Walking a nanobody across the surface of a nucleoside 2-deoxyribosyltransferase

The target is nucleoside 2-deoxyribosyltransferase from a Candidate phyla bacterium.

Target sequence: MPTIAICSSADFYEQVNEIADQLTELGYTPIVPHTAKVMKESGDYEVSHYKTWFDNADNYNKKAELMTKHFKEIEKSDSILVVNEAKHGIPNYIGPNVLMEMAIAFYLGKPIYILNELPENSAFEEELKGFMPTVLGGQLEAIQ
Starting nanobody sequence: EVQLVESGGGLVQAGGSLRLSCVASGIDVEDDFLAWYRQPPGNERDWVATIDGSSIKYADSVKGRFTVSRDNAKNTLYLQMNSLEPEDTATYYCWDFWNIIWGQGTLVTVSS

Co-folded model of the target and the binder:
Amino acid sequence: MPTIAICSSADFYEQVNEIADQLTELGYTPIVPHTAKVMKESGDYEVSHYKTWFDNADNYNKKAELMTKHFKEIEKSDSILVVNEAKHGIPNYIGPNVLMEMAIAFYLGKPIYILNELPENSAFEEELKGFMPTVLGGQLEAIQ
Amino acid sequence: EVQLVESGGGLVQAGGSLRLSCVASGIDVEDDFLAWYRQPPGNERDWVATIDGSSIKYADSVKGRFTVSRDNAKNTLYLQMNSLEPEDTATYYCWDFWNIIWGQGTLVTVSS
């Protein structure tokens, strides 16, 4: 019933799809990023197969479409869940796309849940703490 | 309704060539993000190539042998396969990123 938009680095989209199933079992309606749905249907979790704008700058309109789609999903959701796993040896990674999604949720007054602890020594530390997110400690059951 | 219909598969000798077609309806191939995947018998589905605008990417195993193209007037995506090897034996699928839809597949068998 309550909708939760999941925000994550594409590197974690396999875990995102698993977490979406767990949220459904807990009685939530998860909204996953479009590319996460594509990866689940294709069985192909290689991010470089989907990010075409690095090869052709004209394809940044596709990135903009994906960003706009997900921003609208956040706007329509009751809350967001940030999935922050380890990336490139950095634990609890939150990148710039997720930071922007958190900012939108914050501005719109949506609760922000983060699965794991806030990243330490992040370039975004002030912003992340300023959003006043609820840290779940790895436990989806802590979502209210 | 979006539909993708593959054709052009068949039996071919190693070293031979085939051209696969994916006829689309409900989308414009010019404006969409499309891909070719293949599933060898008894194996997982493998990515072959992606086309999005003028950007085309190929799997390492097919670079230099396969070419993706499209005919916007016929709303058709093509996969030209040259220098075929027995390892290319698979069912080939056309895939649409935005609508998350497969075609039914077309079987390619490469005999030694």

The structures and the changes in binding described here were all computed with a structure prediction model, and none was measured in a laboratory.

The first variant carried two substitutions, F33V in CDR1 and G53L in CDR2 (residues are counted straight along each chain, not by an antibody scheme). This form of the binder was predicted to grip the target less tightly than the parent sequence, which was kept. Phe33 had rested against the target's Tyr50 and Thr52, whereas Val33 met only Lys62. Leu53 reached the target's Asp58 and Asn59, where Gly53 had made slight contact with Asn59. Losing the aromatic ring beside Tyr50 may have hurt, but the pair cannot be separated.

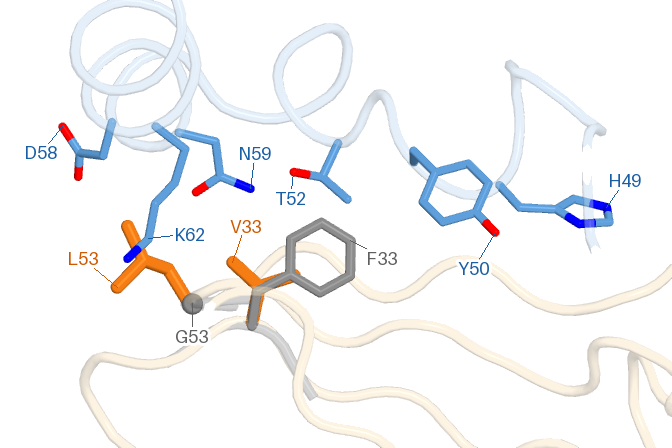
F33V and G53L, with the old side chains in gray, the new ones in orange and target residues including Tyr50, Thr52, Asp58, Asn59 and Lys62 in blue. Dashes in these pictures mark polar contacts in a single prediction; the text follows the consensus of the predictions, so the two can differ.

The next variant was K57L, in CDR2. With this substitution, the modelled complex was no different in strength, and the parent sequence stayed as it was. The Lys57 side chain had hydrogen-bonded to the backbone of the target's Ser48 and formed a salt bridge with Asp55. Leu57 could only lie against Asp55. The lysine's polar contacts probably contributed little overall.

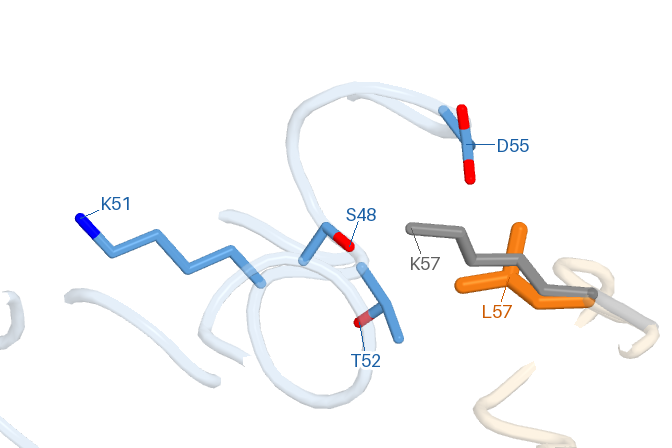
K57L, near the target's Ser48 and Asp55.

I100L changed a CDR3 residue. The variant's predicted affinity sank below that of the parent sequence, so the substitution was dropped. Ile100 had nestled among the target's His34, Lys37, Val38 and Glu41. The model could not place Leu100 reliably, so the contacts do not explain the result. The two side chains are equally greasy but branch at different points, so shape may matter here.

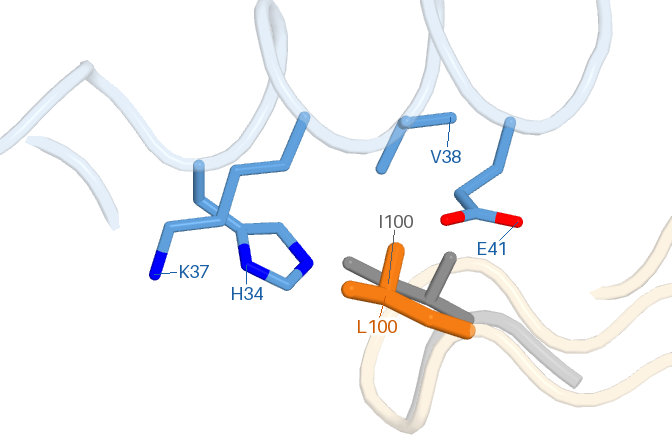
I100L, near the target's His34, Lys37, Val38 and Glu41.

S54D put a negative charge in CDR2. The interface was predicted to be about as stable as before, and the parent sequence was retained. Ser54 had hydrogen-bonded to the target's Asn56, while Asp54 made only slight contact with it. That single hydrogen bond was probably worth little.

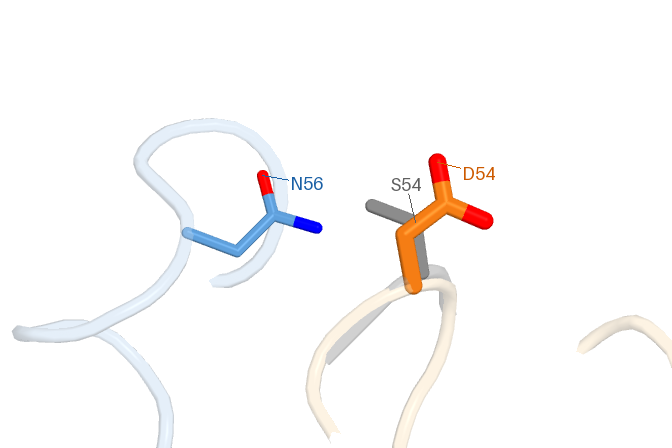
S54D, near the target's Asn56.

Two substitutions came together next: S55L in CDR2 and I100D in CDR3. The thing to know about this pair is that it was predicted to weaken the interaction with the target severely, and neither change was kept. Ser55 had made light contact with the target's Thr52, Asp55, Asn56 and Asn59, and Ile100 had filled its place by His34, Lys37, Val38 and Glu41. Neither new side chain was placed reliably. A negative charge near Glu41 is a plausible problem, though Leu55 may share the blame.

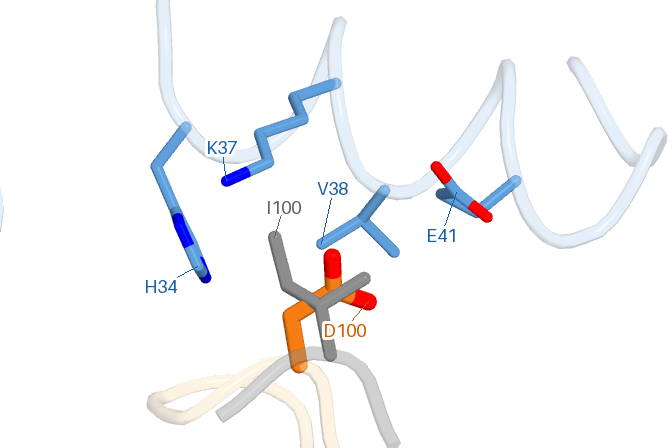
I100D, near the target's His34, Lys37, Val38 and Glu41.

The following variant combined K57N in CDR2 with W98Y in CDR3. This form of the binder was predicted to grip the target less tightly, and the parent sequence remained unchanged. Lys57 had its bonds to the target's Ser48 and Asp55, and Trp98 lay across His34, Lys62, Glu65 and Leu66. Neither replacement had a dependable position. Tyrosine's smaller ring may have covered less of the target, but the pair leaves this unproven.

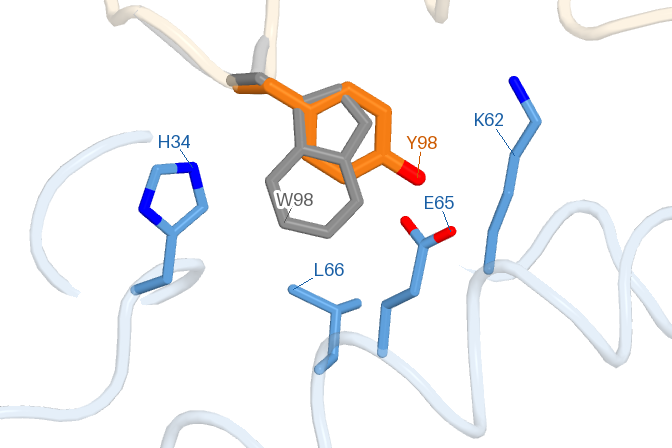
W98Y, near the target's His34, Lys62, Glu65 and Leu66.

F33H returned to CDR1. With this substitution, the complex was predicted to be tighter, and F33H was carried forward into a new parent sequence. His33 kept contact with the target's Tyr50 but gave up Thr52. Nearby, the binder's Thr50 side chain gained a hydrogen bond to the backbone of the target's His49, while Trp98 lost its contact with Lys62. Histidine is aromatic like phenylalanine but more polar, which may suit this mixed surface.

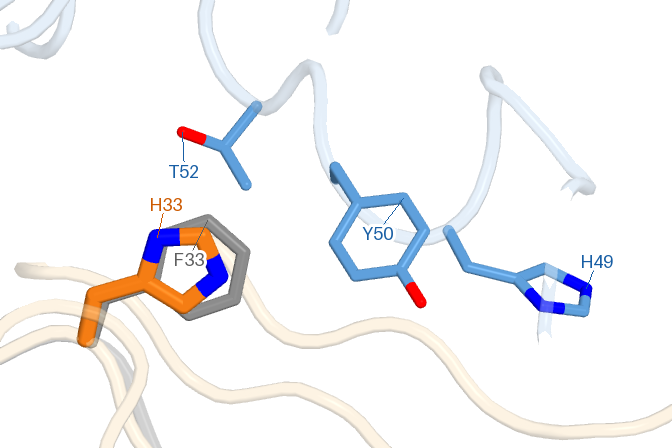
F33H, near the target's His49, Tyr50 and Thr52.

D52T and S55T, both in CDR2, were then made together. The variant's predicted affinity fell below that of the parent sequence, and both were set aside. Asp52 had formed a salt bridge with the target's Lys62, a hydrogen bond to Thr52 and a backbone hydrogen bond to Asn59. The new threonine at 52 kept all but the salt bridge, and Thr55 added hydrogen bonds to the target's Asn56 and Asn59. The lost negative charge may have outweighed those gains.

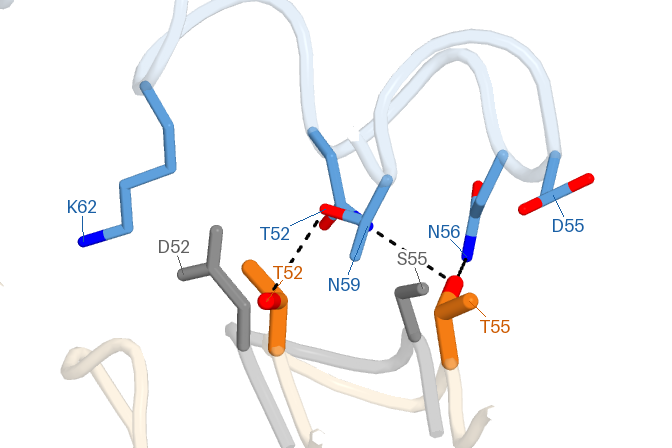
D52T and S55T, near the target's Thr52, Asp55, Asn56, Asn59 and Lys62.

D52S was paired with F97L, in CDR3. The interface was predicted to be less stable, and the parent sequence stood. Ser52 hydrogen-bonded to the target's Asn59 but lost Thr52 and Lys62. Phe97 had touched His34, Thr35, Val38, Tyr50 and Leu66; Leu97 kept only Tyr50, along with the backbone hydrogen bond to His34. Losing the charge that faced Lys62 is again one plausible reason, but the pair does not isolate it.

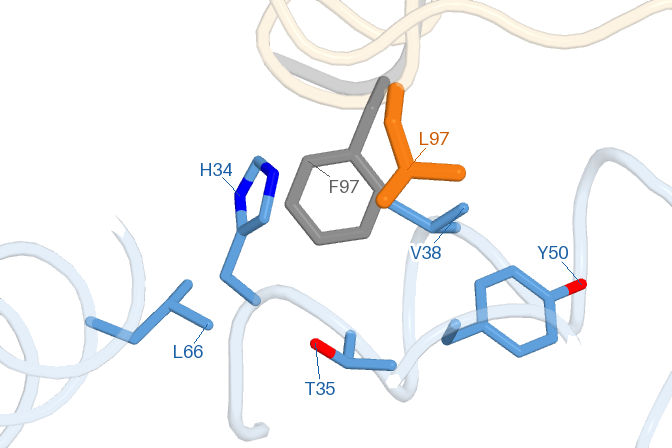
F97L, near the target's His34, Thr35, Val38, Tyr50 and Leu66.

The next pair was T50H in CDR2 and F97T in CDR3. The thing to know about it is that it was predicted to strengthen the interaction with the target greatly, and both substitutions joined the parent sequence. His50 kept the hydrogen bond to the backbone of the target's His49 and also lay against His49 and Thr52. Thr97 touched only Tyr50 and lost the backbone hydrogen bond to His34. Elsewhere, His33 now bonded to the backbone of His49, and Asp52 to Asn59. The larger aromatic side chain at 50 may have helped, but the two changes were never tested apart.

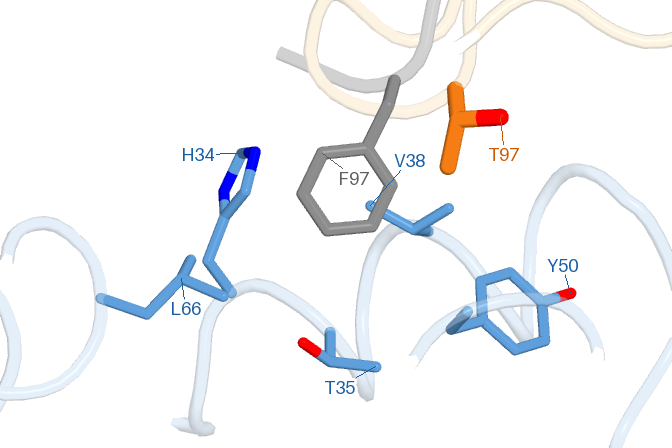
F97T, near the target's His34, Thr35, Val38, Tyr50 and Leu66.

D52N swapped an acid for its neutral, similarly sized counterpart. This form of the binder was predicted to grip the target far less tightly, and Asp52 was retained. Asn52 kept the hydrogen bond to the target's Thr52 and the backbone bond to Asn59, but lost the side-chain bond to Asn59. Trp98 also lost contact with Thr35, Val38 and Tyr50. As size hardly changed, the missing negative charge is the likelier cause.

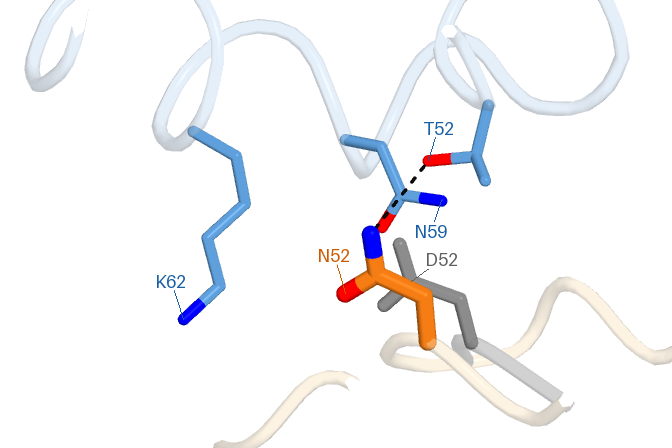
D52N, near the target's Thr52, Asn59 and Lys62.

T97S removed a single methyl group in CDR3. With this substitution, the complex was predicted to be much weaker, and Thr97 stayed. Thr97 had rested against the target's Tyr50, while Ser97 only grazed His34, Val38 and Tyr50. Asp52 also lost its side-chain bond to Asn59. The missing methyl may have left Tyr50 poorly covered, though so large an effect is surprising.

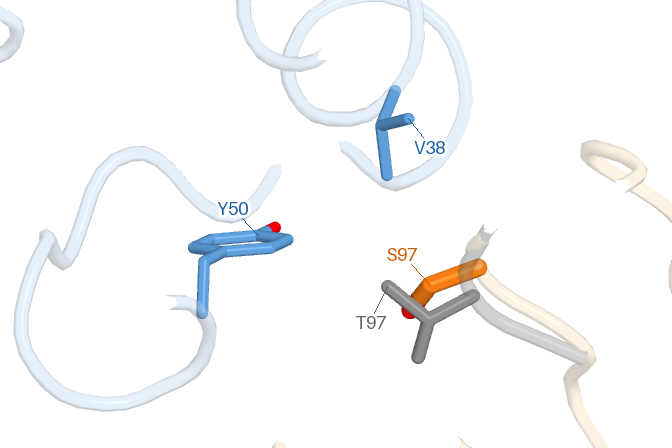
T97S, near the target's Val38 and Tyr50.

G53Q added a long polar side chain in CDR2. The variant's predicted affinity dropped below that of the parent sequence, and the glycine was kept. Gly53 had made slight contact with the target's Asn56, whereas Gln53 hydrogen-bonded to Asn59. Holding a long, flexible side chain in place may have cost more than the new bond returned.

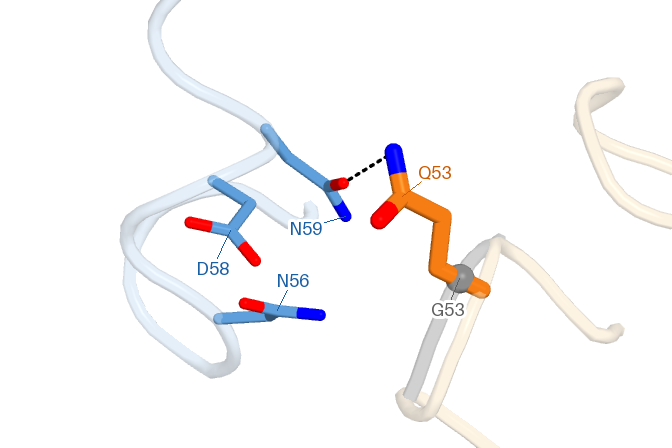
G53Q, near the target's Asn56, Asp58 and Asn59.

S54I replaced a small polar residue with a bulky greasy one. The interface was predicted to be less stable, and Ser54 was retained. Its hydrogen bond to the target's Asn56 gave way to simple contact. S54D had lost that bond without a predicted penalty, so the more likely trouble is a greasy side chain against a polar neighbor.

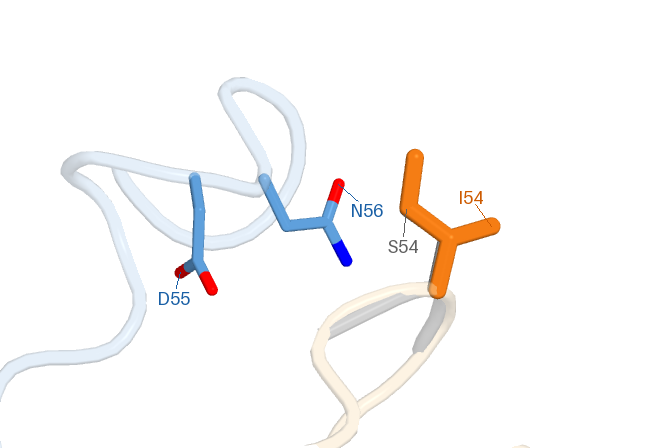
S54I, near the target's Asp55 and Asn56.

S54R was combined with W98I, in CDR3. The thing to know about this pair is that it was predicted to weaken the interaction with the target drastically, and neither was adopted. Arg54 formed a salt bridge with the target's Asp58. Trp98 had covered Thr35, Val38, Tyr50, Lys62 and Leu66 and made a backbone hydrogen bond to His34; Ile98 only brushed His34. Losing that broad aromatic surface is a likely cause, although Arg54 cannot be cleared.

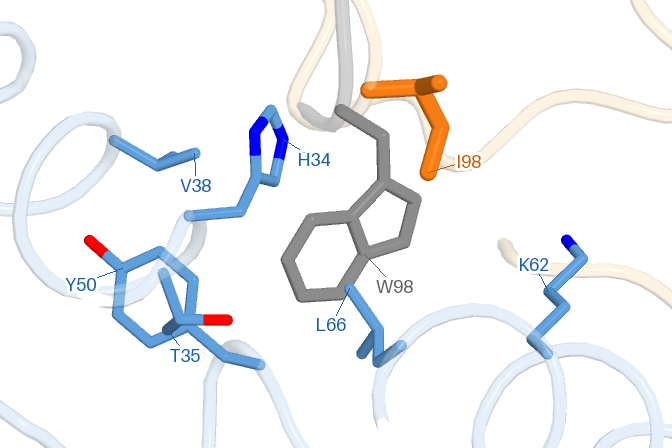
W98I, near the target's His34, Thr35, Val38, Tyr50, Lys62 and Leu66.

D52E and T97E placed glutamates in CDR2 and CDR3. This form of the binder was predicted to grip the target far less tightly, and the parent sequence was unchanged. Both glutamates formed salt bridges with the target's Lys62, but Glu52 lost the side-chain bond to Asn59 and His33 lost its bond to the backbone of His49. The added contacts do not account for the drop. Glutamate's extra length at 52, or a charge beside Val38 and Tyr50 at 97, may have been unfavorable.

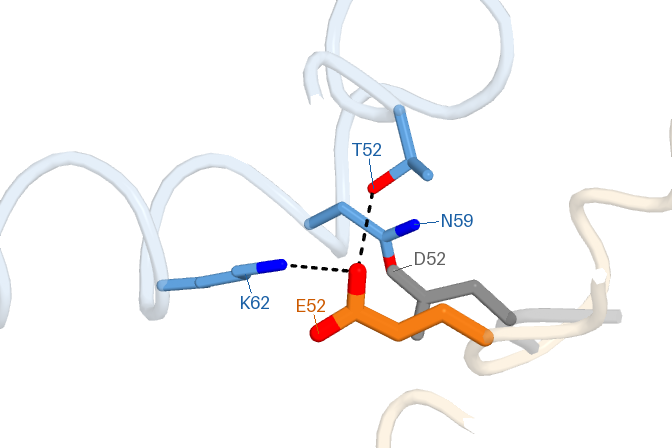
D52E, near the target's Thr52, Asn59 and Lys62.

W95G stripped a large side chain from CDR3. With this substitution, the complex was predicted to be much weaker, and Trp95 was kept. The tryptophan had lain against the target's Glu41 and Ser42. Glycine has no side chain to replace that contact, which probably explains the loss, although the variant's own pose was unreliable.

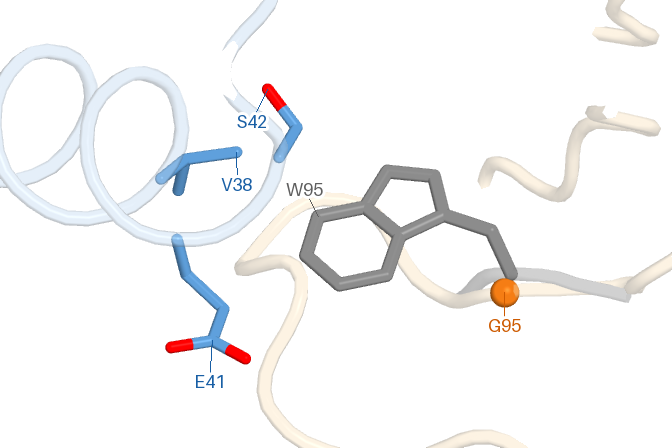
W95G, laid onto the earlier design's pose, near the target's Val38, Glu41 and Ser42.

S54A and I100T were made together. The variant's predicted affinity stayed level with that of the parent sequence, and neither substitution was carried forward. Ala54 lost the hydrogen bond to the target's Asn56, and Thr100 kept Val38 and Glu41 but not His34 or Lys37. Threonine branches at the same point as isoleucine, unlike leucine, which may be why it was tolerated.

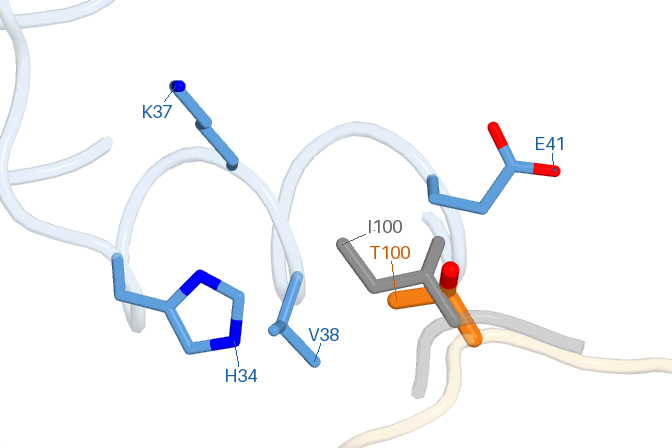
I100T, near the target's His34, Lys37, Val38 and Glu41.

The best design overall was therefore the starting nanobody with F33H, T50H and F97T, predicted to bind far more strongly than the original.

Final nanobody sequence: EVQLVESGGGLVQAGGSLRLSCVASGIDVEDDHLAWYRQPPGNERDWVAHIDGSSIKYADSVKGRFTVSRDNAKNTLYLQMNSLEPEDTATYYCWDTWNIIWGQGTLVTVSS

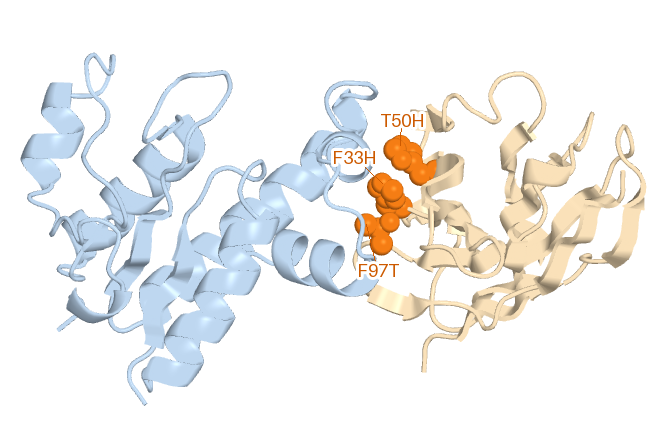
The whole final complex, with the target in pale blue, the binder in pale orange and the side chains that differ from the start as orange spheres.

The predictions favor a binder that meets this target with aromatic residues, one well-placed acid and small side chains between them. In CDR3, they favor tryptophan at 95, against the target's Glu41 and Ser42, and at 98, across Val38, Tyr50 and Leu66; the case for Trp98 rests on paired changes. Position 100 suits a side chain branched like isoleucine or threonine, not leucine, and probably not an acid. Position 97 favors threonine against Tyr50, with serine much worse.

In CDR2, aspartate at 52 is the clearest requirement: the neutral asparagine was much worse, and threonine, serine and glutamate all appeared in losing pairs. Histidine at 33 is favored beside Tyr50 and His49. Histidine at 50 probably helps too, but it was tested only alongside F97T. Position 53 is best left as glycine. Position 54 tolerates small or acidic residues but not bulky, greasy isoleucine, and position 57 accepts leucine as readily as lysine. Above all, a new hydrogen bond or salt bridge was no guarantee of a better prediction: several variants gained one and still ranked lower.